# Side-chain replacements in a minibinder against a Flavobacteriaceae response regulator

The target is a Flavobacteriaceae response regulator with CheY-like receiver, AAA-type ATPase and DNA-binding domains, of which the sequence here may cover only one. The binder has 72 residues.

Target: MKRILIVDDDRIIGEMLKYMFNFRGFEVWVTANAGEAYHTILQQKIELIILDKFLAGLDGIALCTTLTTNKNTAHVPVIMMSAHPEIKMECLRAGASAFISKPFEMNTLFENIEKVLGK

Starting binder: SLIDKYFNLNKAYKKKIFKDKGVAFKFIKLLKEKQEEIKQLAKEGKITEEEANDEIDDIMMFLEEIEDILNQ

In silico complex, binder last:
Amino acid sequence: MKRILIVDDDRIIGEMLKYMFNFRGFEVWVTANAGEAYHTILQQKIELIILDKFLAGLDGIALCTTLTTNKNTAHVPVIMMSAHPEIKMECLRAGASAFISKPFEMNTLFENIEKVLGK
Amino acid sequence: SLIDKYFNLNKAYKKKIFKDKGVAFKFIKLLKEKQEEIKQLAKEGKITEEEANDEIDDIMMFLEEIEDILNQ
């Protein structure tokens, strides 16, 4: 069972995503806080990180850069999600393993997760 | 809308996930909480009434779909 962290500042949406992922057999943690994200990655031995870029309170591209350049987290792949497809290249330059435009089909998201996890 | 941004779910997937009554009830509760949050944001002037009504309508459609699946 793969261990996934979702970083999303909408608590209600994050909880709904958790149930959808659990239904597909993933073990999921959700946090809205970038500082908590770092500690959760290490403490729960997270194998993949999904970052939703937030316009207020959290710069997901900056967090992606931090995670992909930190010696303790750089081995964990990051998938970026955004409603703004124009930022894809910036996300990939920040070290993201994949970029997914919103809105998306859940099957497409799970296919990207499996590709990133070395399938 | 908010729901469309995160949950472009096909019908087959929705039927599978919401047959689980525990999951369906959790979603219903969360969606109703989201409706109340949206109403409060509109009262505070943080979103327009038109934006709030659009999101509430989308949530109501999702709630009806979950309830239809739950009752099958």
């Amino acid at each position: 069972m793969k261990r996934i962290l979702i970083v999303d500042d909408d608590r209600i949406i994050g909880e709904m995503l958790k149930y959808m992922f659990n239904f597909r057999g993933f073990e999921v943690w959700v946090t809205a806080n970038a500082g908590e994200a770092y500690h959760t990655i290490l403490q729960q031995k997270i194998e993949l990180i999904i970052l939703d870029k937030f316009l207020a309170g959290l710069d997901g591209i900056a967090l992606c850069t931090t995670l992909t350049t930190n010696k303790n987290t750089a081995h964990v792949p990051v998938i970026m999600m955004s409603a703004h497809p124009e930022i894809k290249m910036e996300c990939l330059r920040a070290g993201a393993s994949a970029f997914i435009s919103k809105p998306f089909e859940m099957n497409t998201l799970f296919e990207n997760i499996e590709k990133v996890l070395g399938k | 809308s908010l729901i469309d941004k995160y949950f472009n779910l096909n019908k087959a997937y929705k039927k599978k996930i919401f047959k689980d009554k525990g999951v369906a009830f959790k979603f219903i509760k969360l969606l109703k909480e989201k409706q109340e949050e949206i109403k409060q944001l509109a009262k505070e002037g943080k979103i327009t009434e038109e934006e709030a009504n659009d999101e509430i309508d989308d949530i109501m459609m999702f709630l009806e779909e979950i309830e239809d699946i739950l009752n099958q």

The target site is largely hydrophobic, formed by the helical residues Ile12, Ile13, Met16, Leu17, Tyr19, Met20 and Phe23. It is bordered by the charged Asp10 and Arg11 and by a stretch from Lys102 to Asn107. The starting binder covers it with an N-terminal loop and its first two helices. All structures and binding outcomes below are computational estimates, and none has been measured.

## Helix 1 and its neighbours

The first variant changes asparagine 8 to isoleucine in the loop and tyrosine 13 to glutamate in helix 1, and is expected to be a stronger binder. Both original residues only graze the target. Ile8 now rests against target Pro103 and forms a backbone hydrogen bond with target Phe104, while Glu13 hydrogen-bonds to target Asn107. Either replacement could help secure this edge of the site, and both are carried forward.

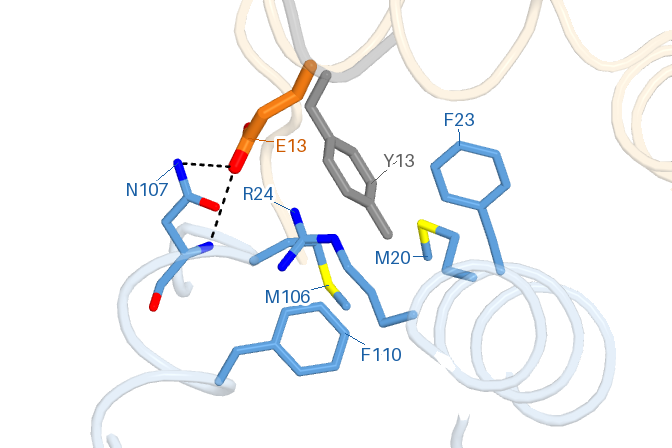
Tyrosine 13 (gray, old) to glutamate (orange, new), with target residues including Met106 and Asn107 in blue. The close-ups each come from a single predicted structure, whose polar contacts are dashed; the text goes by what most predictions agree on, which may be fewer bonds.

Changing glutamate 13 to isoleucine, with lysine 26 to leucine in helix 2, is predicted to weaken binding greatly. No reliable bound structure emerges. Isoleucine cannot make glutamate's side-chain hydrogen bonds to target Asn107, which may matter, but the lysine lying against target Tyr19 is removed too. Neither replacement is kept.

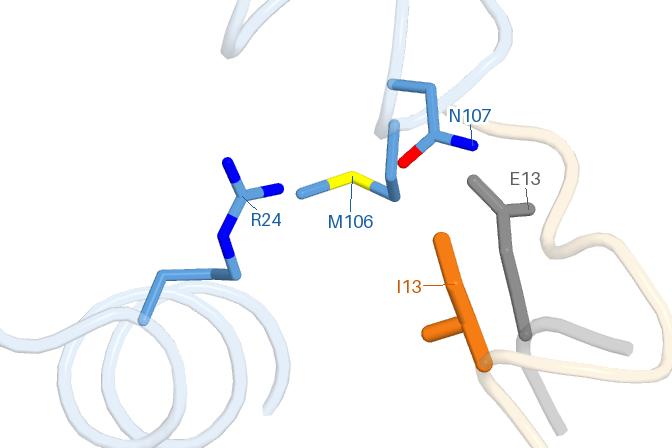
Glutamate 13 to isoleucine, near target Arg24, Met106 and Asn107.

Within helix 1, lysine 15 to glutamine and lysine 16 to aspartate together are predicted to strengthen binding. The contacts do not explain this: position 15 has no persistent partner before or after, and position 16 touches target Phe23 either way. Both replacements join the best design so far.

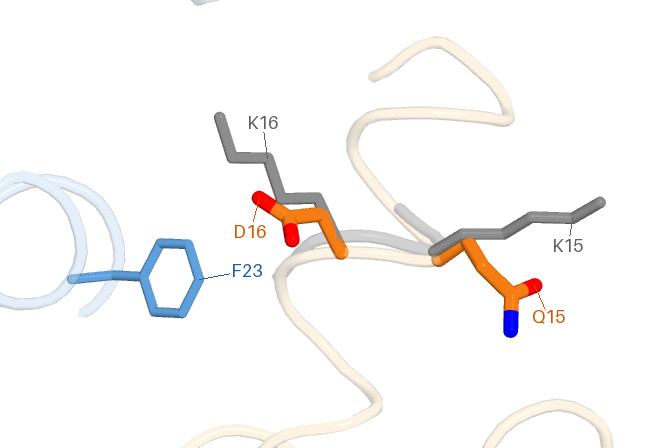
Lysine 16 to aspartate and lysine 15 to glutamine, with target Phe23.

## Helix 2 and the loops

The next variant combines tyrosine 6 to arginine, leucine 9 to glycine, lysine 26 to glycine and phenylalanine 27 to leucine. It is expected to be a much weaker binder and is discarded. In the loop, Tyr6 hydrogen-bonds to target Asp8 and lies among target Ile13, Met81, Lys102 and Phe104. Arg6 gains a salt bridge to target Asp52 but puts its positive charge near target Lys102. The glycines give up packing against target Met20, Met106 and Tyr19, and Leu27 no longer reaches Met20. The lost packing probably outweighs the new charge pairing.

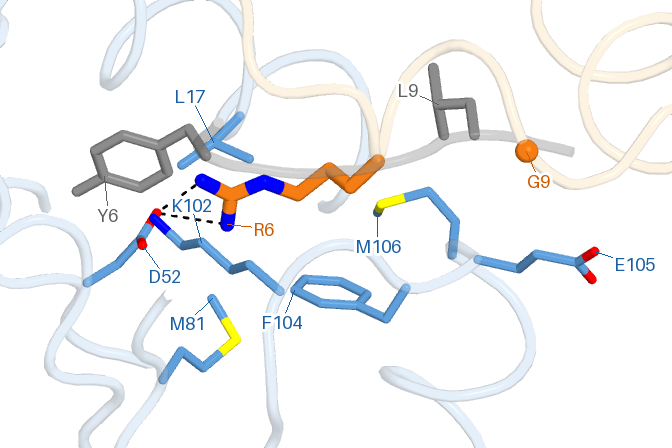
Tyrosine 6 to arginine and leucine 9 to glycine near target Asp52, Lys102 and Met106, with the old binder superimposed on the new pose.

A large loss of binding is also predicted for aspartate 20 to phenylalanine, in the loop after helix 1, with leucine 30 to arginine in helix 2. The variant cannot be placed on the target with confidence and is dropped. Leu30 ordinarily sits among target Ile12, Glu15, Met16 and Tyr19, a mostly nonpolar setting that may suit arginine poorly, although Phe20 could share responsibility.

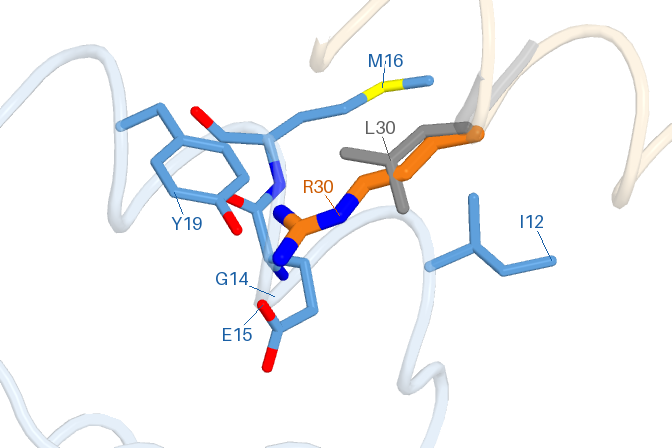
Leucine 30 to arginine near target Ile12, Glu15, Met16 and Tyr19, with the variant superimposed on the earlier pose.

Leucine 2 to valine and isoleucine 3 to leucine are then paired with two helix 2 replacements, leucine 31 to tryptophan and glutamate 33 to tyrosine. Predicted binding is far weaker, so none is retained. Tyr33 trades a salt bridge with target Arg11 for contact with target Ile12. Trp31 still touches target Met16, but binder positions 3 and 7 lose that residue, suggesting that the bulky ring may crowd them.

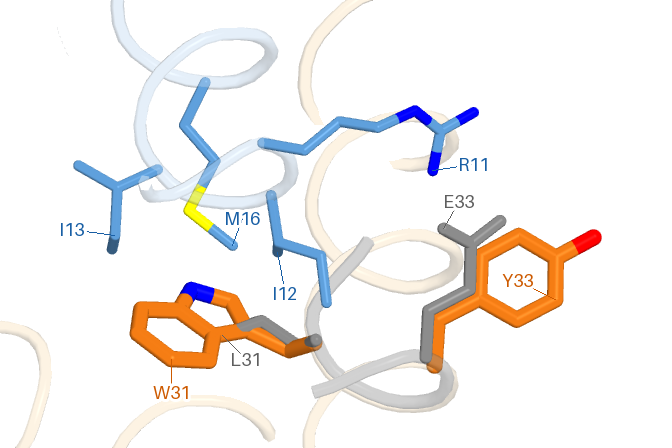
Leucine 31 to tryptophan and glutamate 33 to tyrosine, with target Arg11, Ile12 and Met16.

Aspartate 20 to serine with phenylalanine 27 to glutamine is predicted to weaken binding, and the best design so far stands. Gln27 hydrogen-bonds to the backbone of target Ile12, probably a poor exchange for a ring covering target Met16 and Met20. Position 20 loses target Phe23, and more distant hydrogen bonds to target Met106 and Asn107 also disappear.

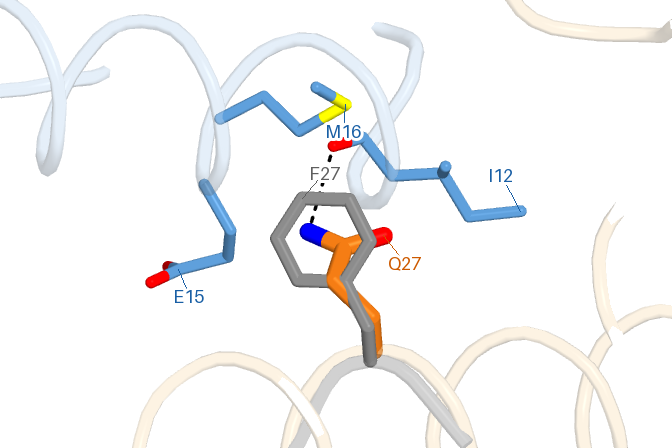
Phenylalanine 27 to glutamine near target Ile12, Glu15 and Met16, with the old binder superimposed on the new pose.

With phenylalanine 7 to isoleucine in the loop and lysine 34 to tyrosine in helix 2, the design is expected to be a weaker binder. The smaller Ile7 retains most of the ring's hydrophobic partners but misses target Met16. Tyr34 stays against target Ile12 yet cannot reproduce lysine's salt bridge to target Asp10. Either loss could count, and the pair is set aside.

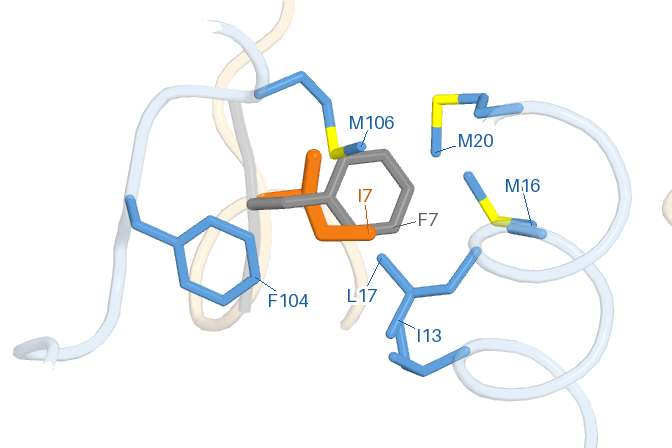
Phenylalanine 7 to isoleucine among target Ile13, Met16, Met20 and Phe104.

## The hydrophobic centre

Aspartate 4 to serine, isoleucine 17 to leucine, isoleucine 38 to valine and asparagine 53 to aspartate are together predicted to strengthen binding. Their own contacts offer little explanation. In helix 1, binder Leu17 meets target Met20 and Phe23 just as isoleucine does, position 4 still only brushes target Pro103, and positions 38 and 53, in helices 2 and 3, have no lasting partners. The loop may settle differently, since the backbone of Ser1 gains a hydrogen bond to target Asp10, Ile8 reaches target Glu105, and Tyr6 takes over contact with target Leu17 from Phe7. All four replacements are carried forward.

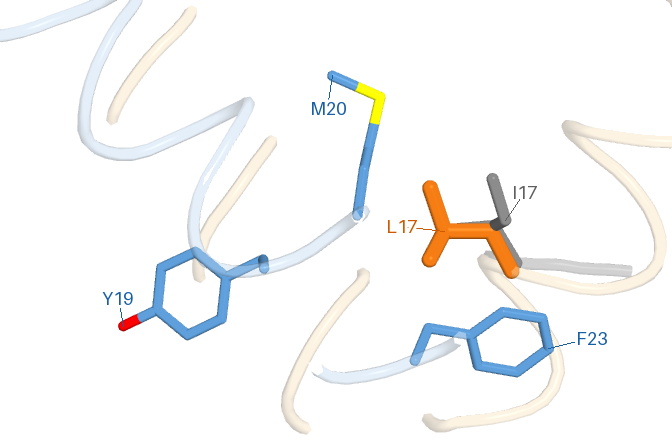
Isoleucine 17 to leucine, beside target Tyr19, Met20 and Phe23.

A variant carrying tyrosine 6 to leucine, glutamate 13 to methionine, leucine 17 to asparagine and phenylalanine 27 to leucine is expected to be a far weaker binder and is not kept. Its placement is uncertain, so no single cause can be identified. It removes aromatic surface, the side-chain hydrogen bonds to target Asp8 and Asn107, and a nonpolar partner for target Met20 and Phe23 all at once.

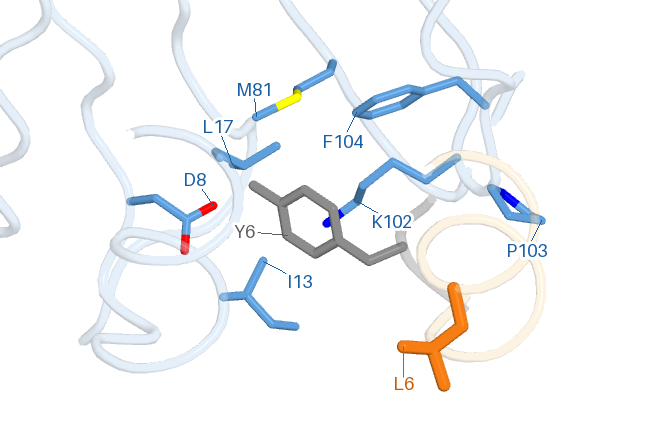
Tyrosine 6 to leucine near target Asp8, Met81 and Phe104, with the variant superimposed on the earlier pose.

Changing phenylalanine 7 to tyrosine and lysine 34 to methionine is predicted to weaken binding, leaving the best design so far unchanged. As in the earlier variant at these positions, residue 7 loses target Met16 and residue 34 loses its salt bridge to target Asp10. The repetition suggests that at least one of these interactions matters, without showing which.

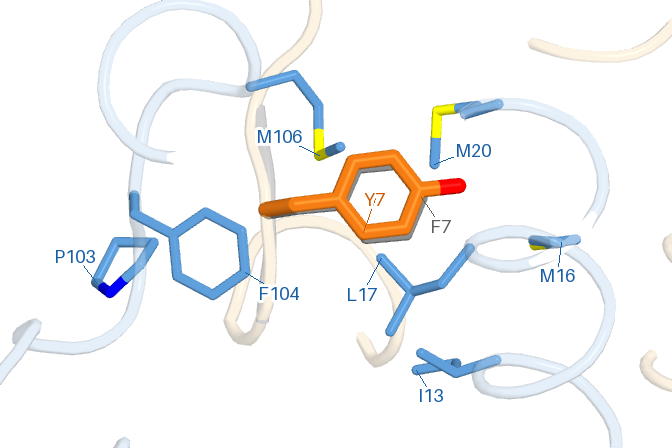
Phenylalanine 7 to tyrosine, with target Ile13, Met16, Met20 and Met106.

Tyrosine 6 to leucine, leucine 17 to alanine, leucine 31 to glutamate and glutamate 37 to proline give much weaker predicted binding and are rejected. No dependable arrangement of the complex is found. Plausible causes include smaller side chains at positions 6 and 17, a charge beside target Met16, and a proline that may distort helix 2.

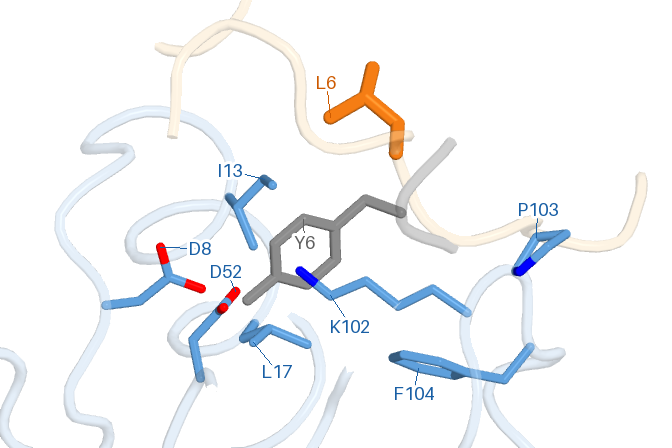
Tyrosine 6 to leucine, with target Asp8, Ile13, Lys102 and Phe104.

Phenylalanine 7 to arginine with leucine 17 to phenylalanine is predicted to weaken binding sharply, and neither is adopted. Phe17 keeps the partners of leucine and adds target Tyr19. Arg7, however, leaves target Ile13, Met16 and Met20 and only skims target residues 104 to 106, while binder Ile3 also loses its packing. A charge at this hydrophobic position is the likelier cause.

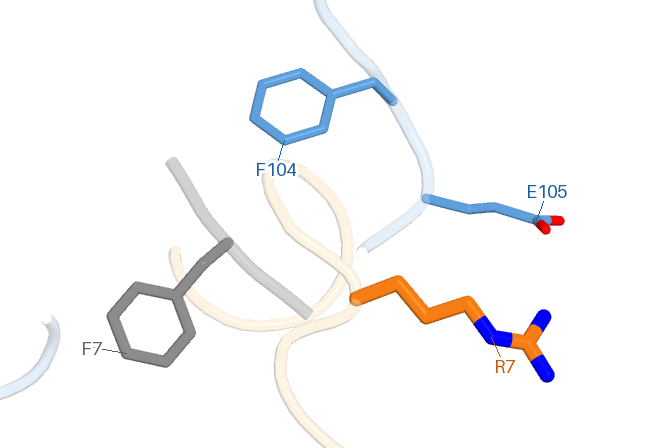
Phenylalanine 7 to arginine near target Phe104 and Glu105, with the old binder superimposed on the new pose.

## Around the target's Ile13, Tyr19 and Asn107

Isoleucine 3 to leucine, leucine 9 to valine, aspartate 16 to glutamate and lysine 26 to serine leave predicted binding about the same. Positions 3 and 16 keep their partners. The shorter Val9 draws back from target Met20 and Met106, while Ser26 stays against target Tyr19 and adds a hydrogen bond to it. These effects may be small or may cancel, and the variant is not carried forward.

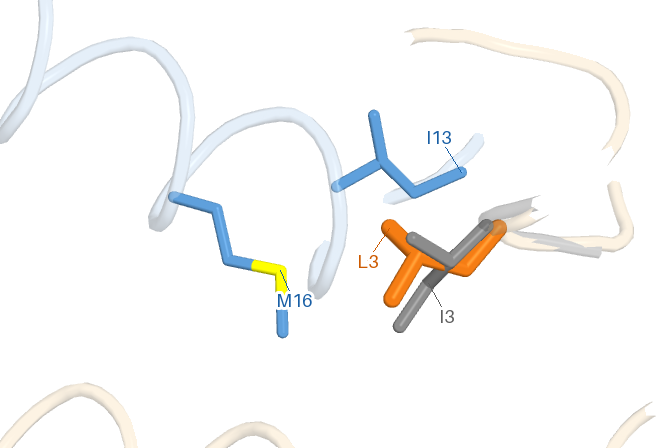
Isoleucine 3 to leucine, against target Ile13 and Met16.

After isoleucine 8 to valine and glutamate 13 to aspartate, binding is expected to be essentially unchanged. Val8 loses packing against target Pro103 and Glu105 but preserves the backbone hydrogen bonds to target Phe104 and Met106. Asp13 still bonds to target Asn107, though it nears the like charge of target Glu105. The surviving hydrogen bonds may explain the tolerance. The best design so far retains Ile8 and Glu13.

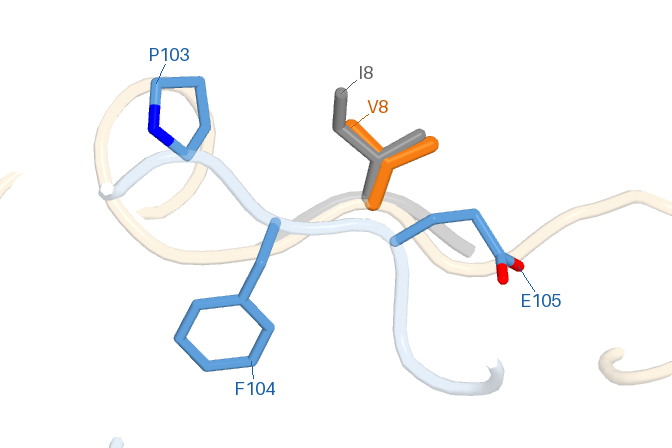
Isoleucine 8 to valine, alongside target Pro103, Phe104 and Glu105.

The combination of leucine 2 to asparagine, isoleucine 3 to tyrosine, glutamate 13 to serine and leucine 30 to alanine is expected to be a weaker binder and is dropped. Ala30 holds only target Met16, losing target Ile12, Glu15 and Tyr19. Ser13 scarcely reaches target Asn107, and Tyr3 loses Met16, so the cost may be spread over several positions.

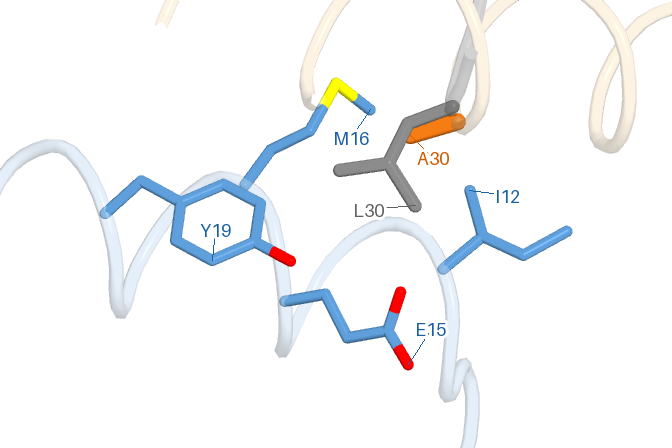
Leucine 30 to alanine, facing target Ile12, Glu15, Met16 and Tyr19.

Isoleucine 3 to leucine with lysine 26 to arginine makes no appreciable difference to predicted binding. Leu3 covers target Ile13 and Met16 as isoleucine does. Arg26 adds a hydrogen bond to target Tyr19, which, as with serine, brings no evident benefit, perhaps because water competes for it. Neither replacement is kept.

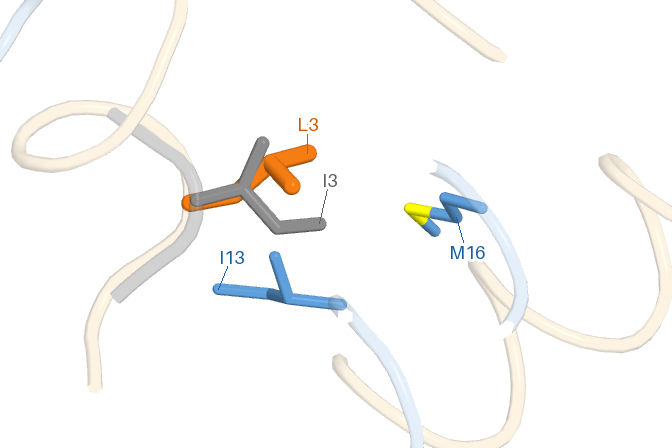
Isoleucine 3 to leucine, with target Ile13 and Met16.

## The whole interface

The best design overall is expected to be a much stronger binder than the starting one. It accumulates Ile8 and Glu13, then Gln15 and Asp16, and then Ser4, Leu17, Val38 and Asp53.

Final binder: SLISKYFILNKAEKQDLFKDKGVAFKFIKLLKEKQEEVKQLAKEGKITEEEADDEIDDIMMFLEEIEDILNQ

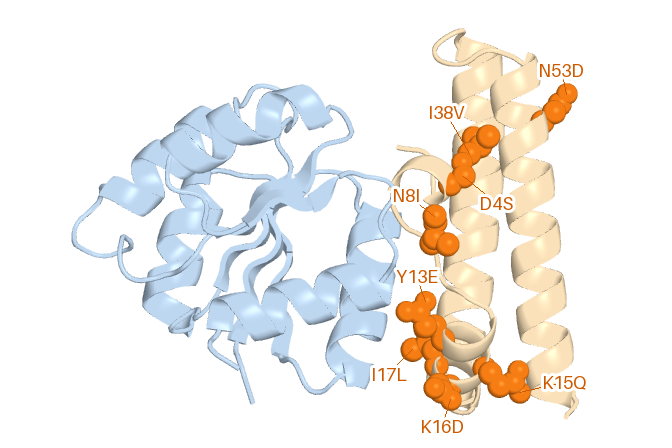
The final complex, with the target pale blue, the binder pale orange and side chains that differ from the start as orange spheres.

Because every variant contains several replacements, preferences at single positions remain inferences. In the binder's loop, the predictions favor Tyr6, which combines packing with a hydrogen bond to target Asp8, and Phe7, whose nonpolar ring spans target Ile13, Met16, Met20, Phe104 and Met106. Isoleucine or valine suits position 8, where the backbone pairs with the target. In the helices, they favor an acidic residue at 13 that reaches target Asn107, and hydrophobic Leu17, Phe27, Leu30 and Leu31 over the target surface around Met16 and Met20. Binder Glu33 and Lys34 supply the opposite charges for target Arg11 and Asp10.

There is latitude at binder position 3 for isoleucine or leucine, at 16 for either acidic residue, and at 26 for lysine, arginine or serine. The predictions argue against placing charges at 6, 7, 30 or 31, shrinking the aromatic residues or Leu30, and exchanging the salt bridges or the hydrogen bonds to target Asn107 for extra hydrophobic bulk.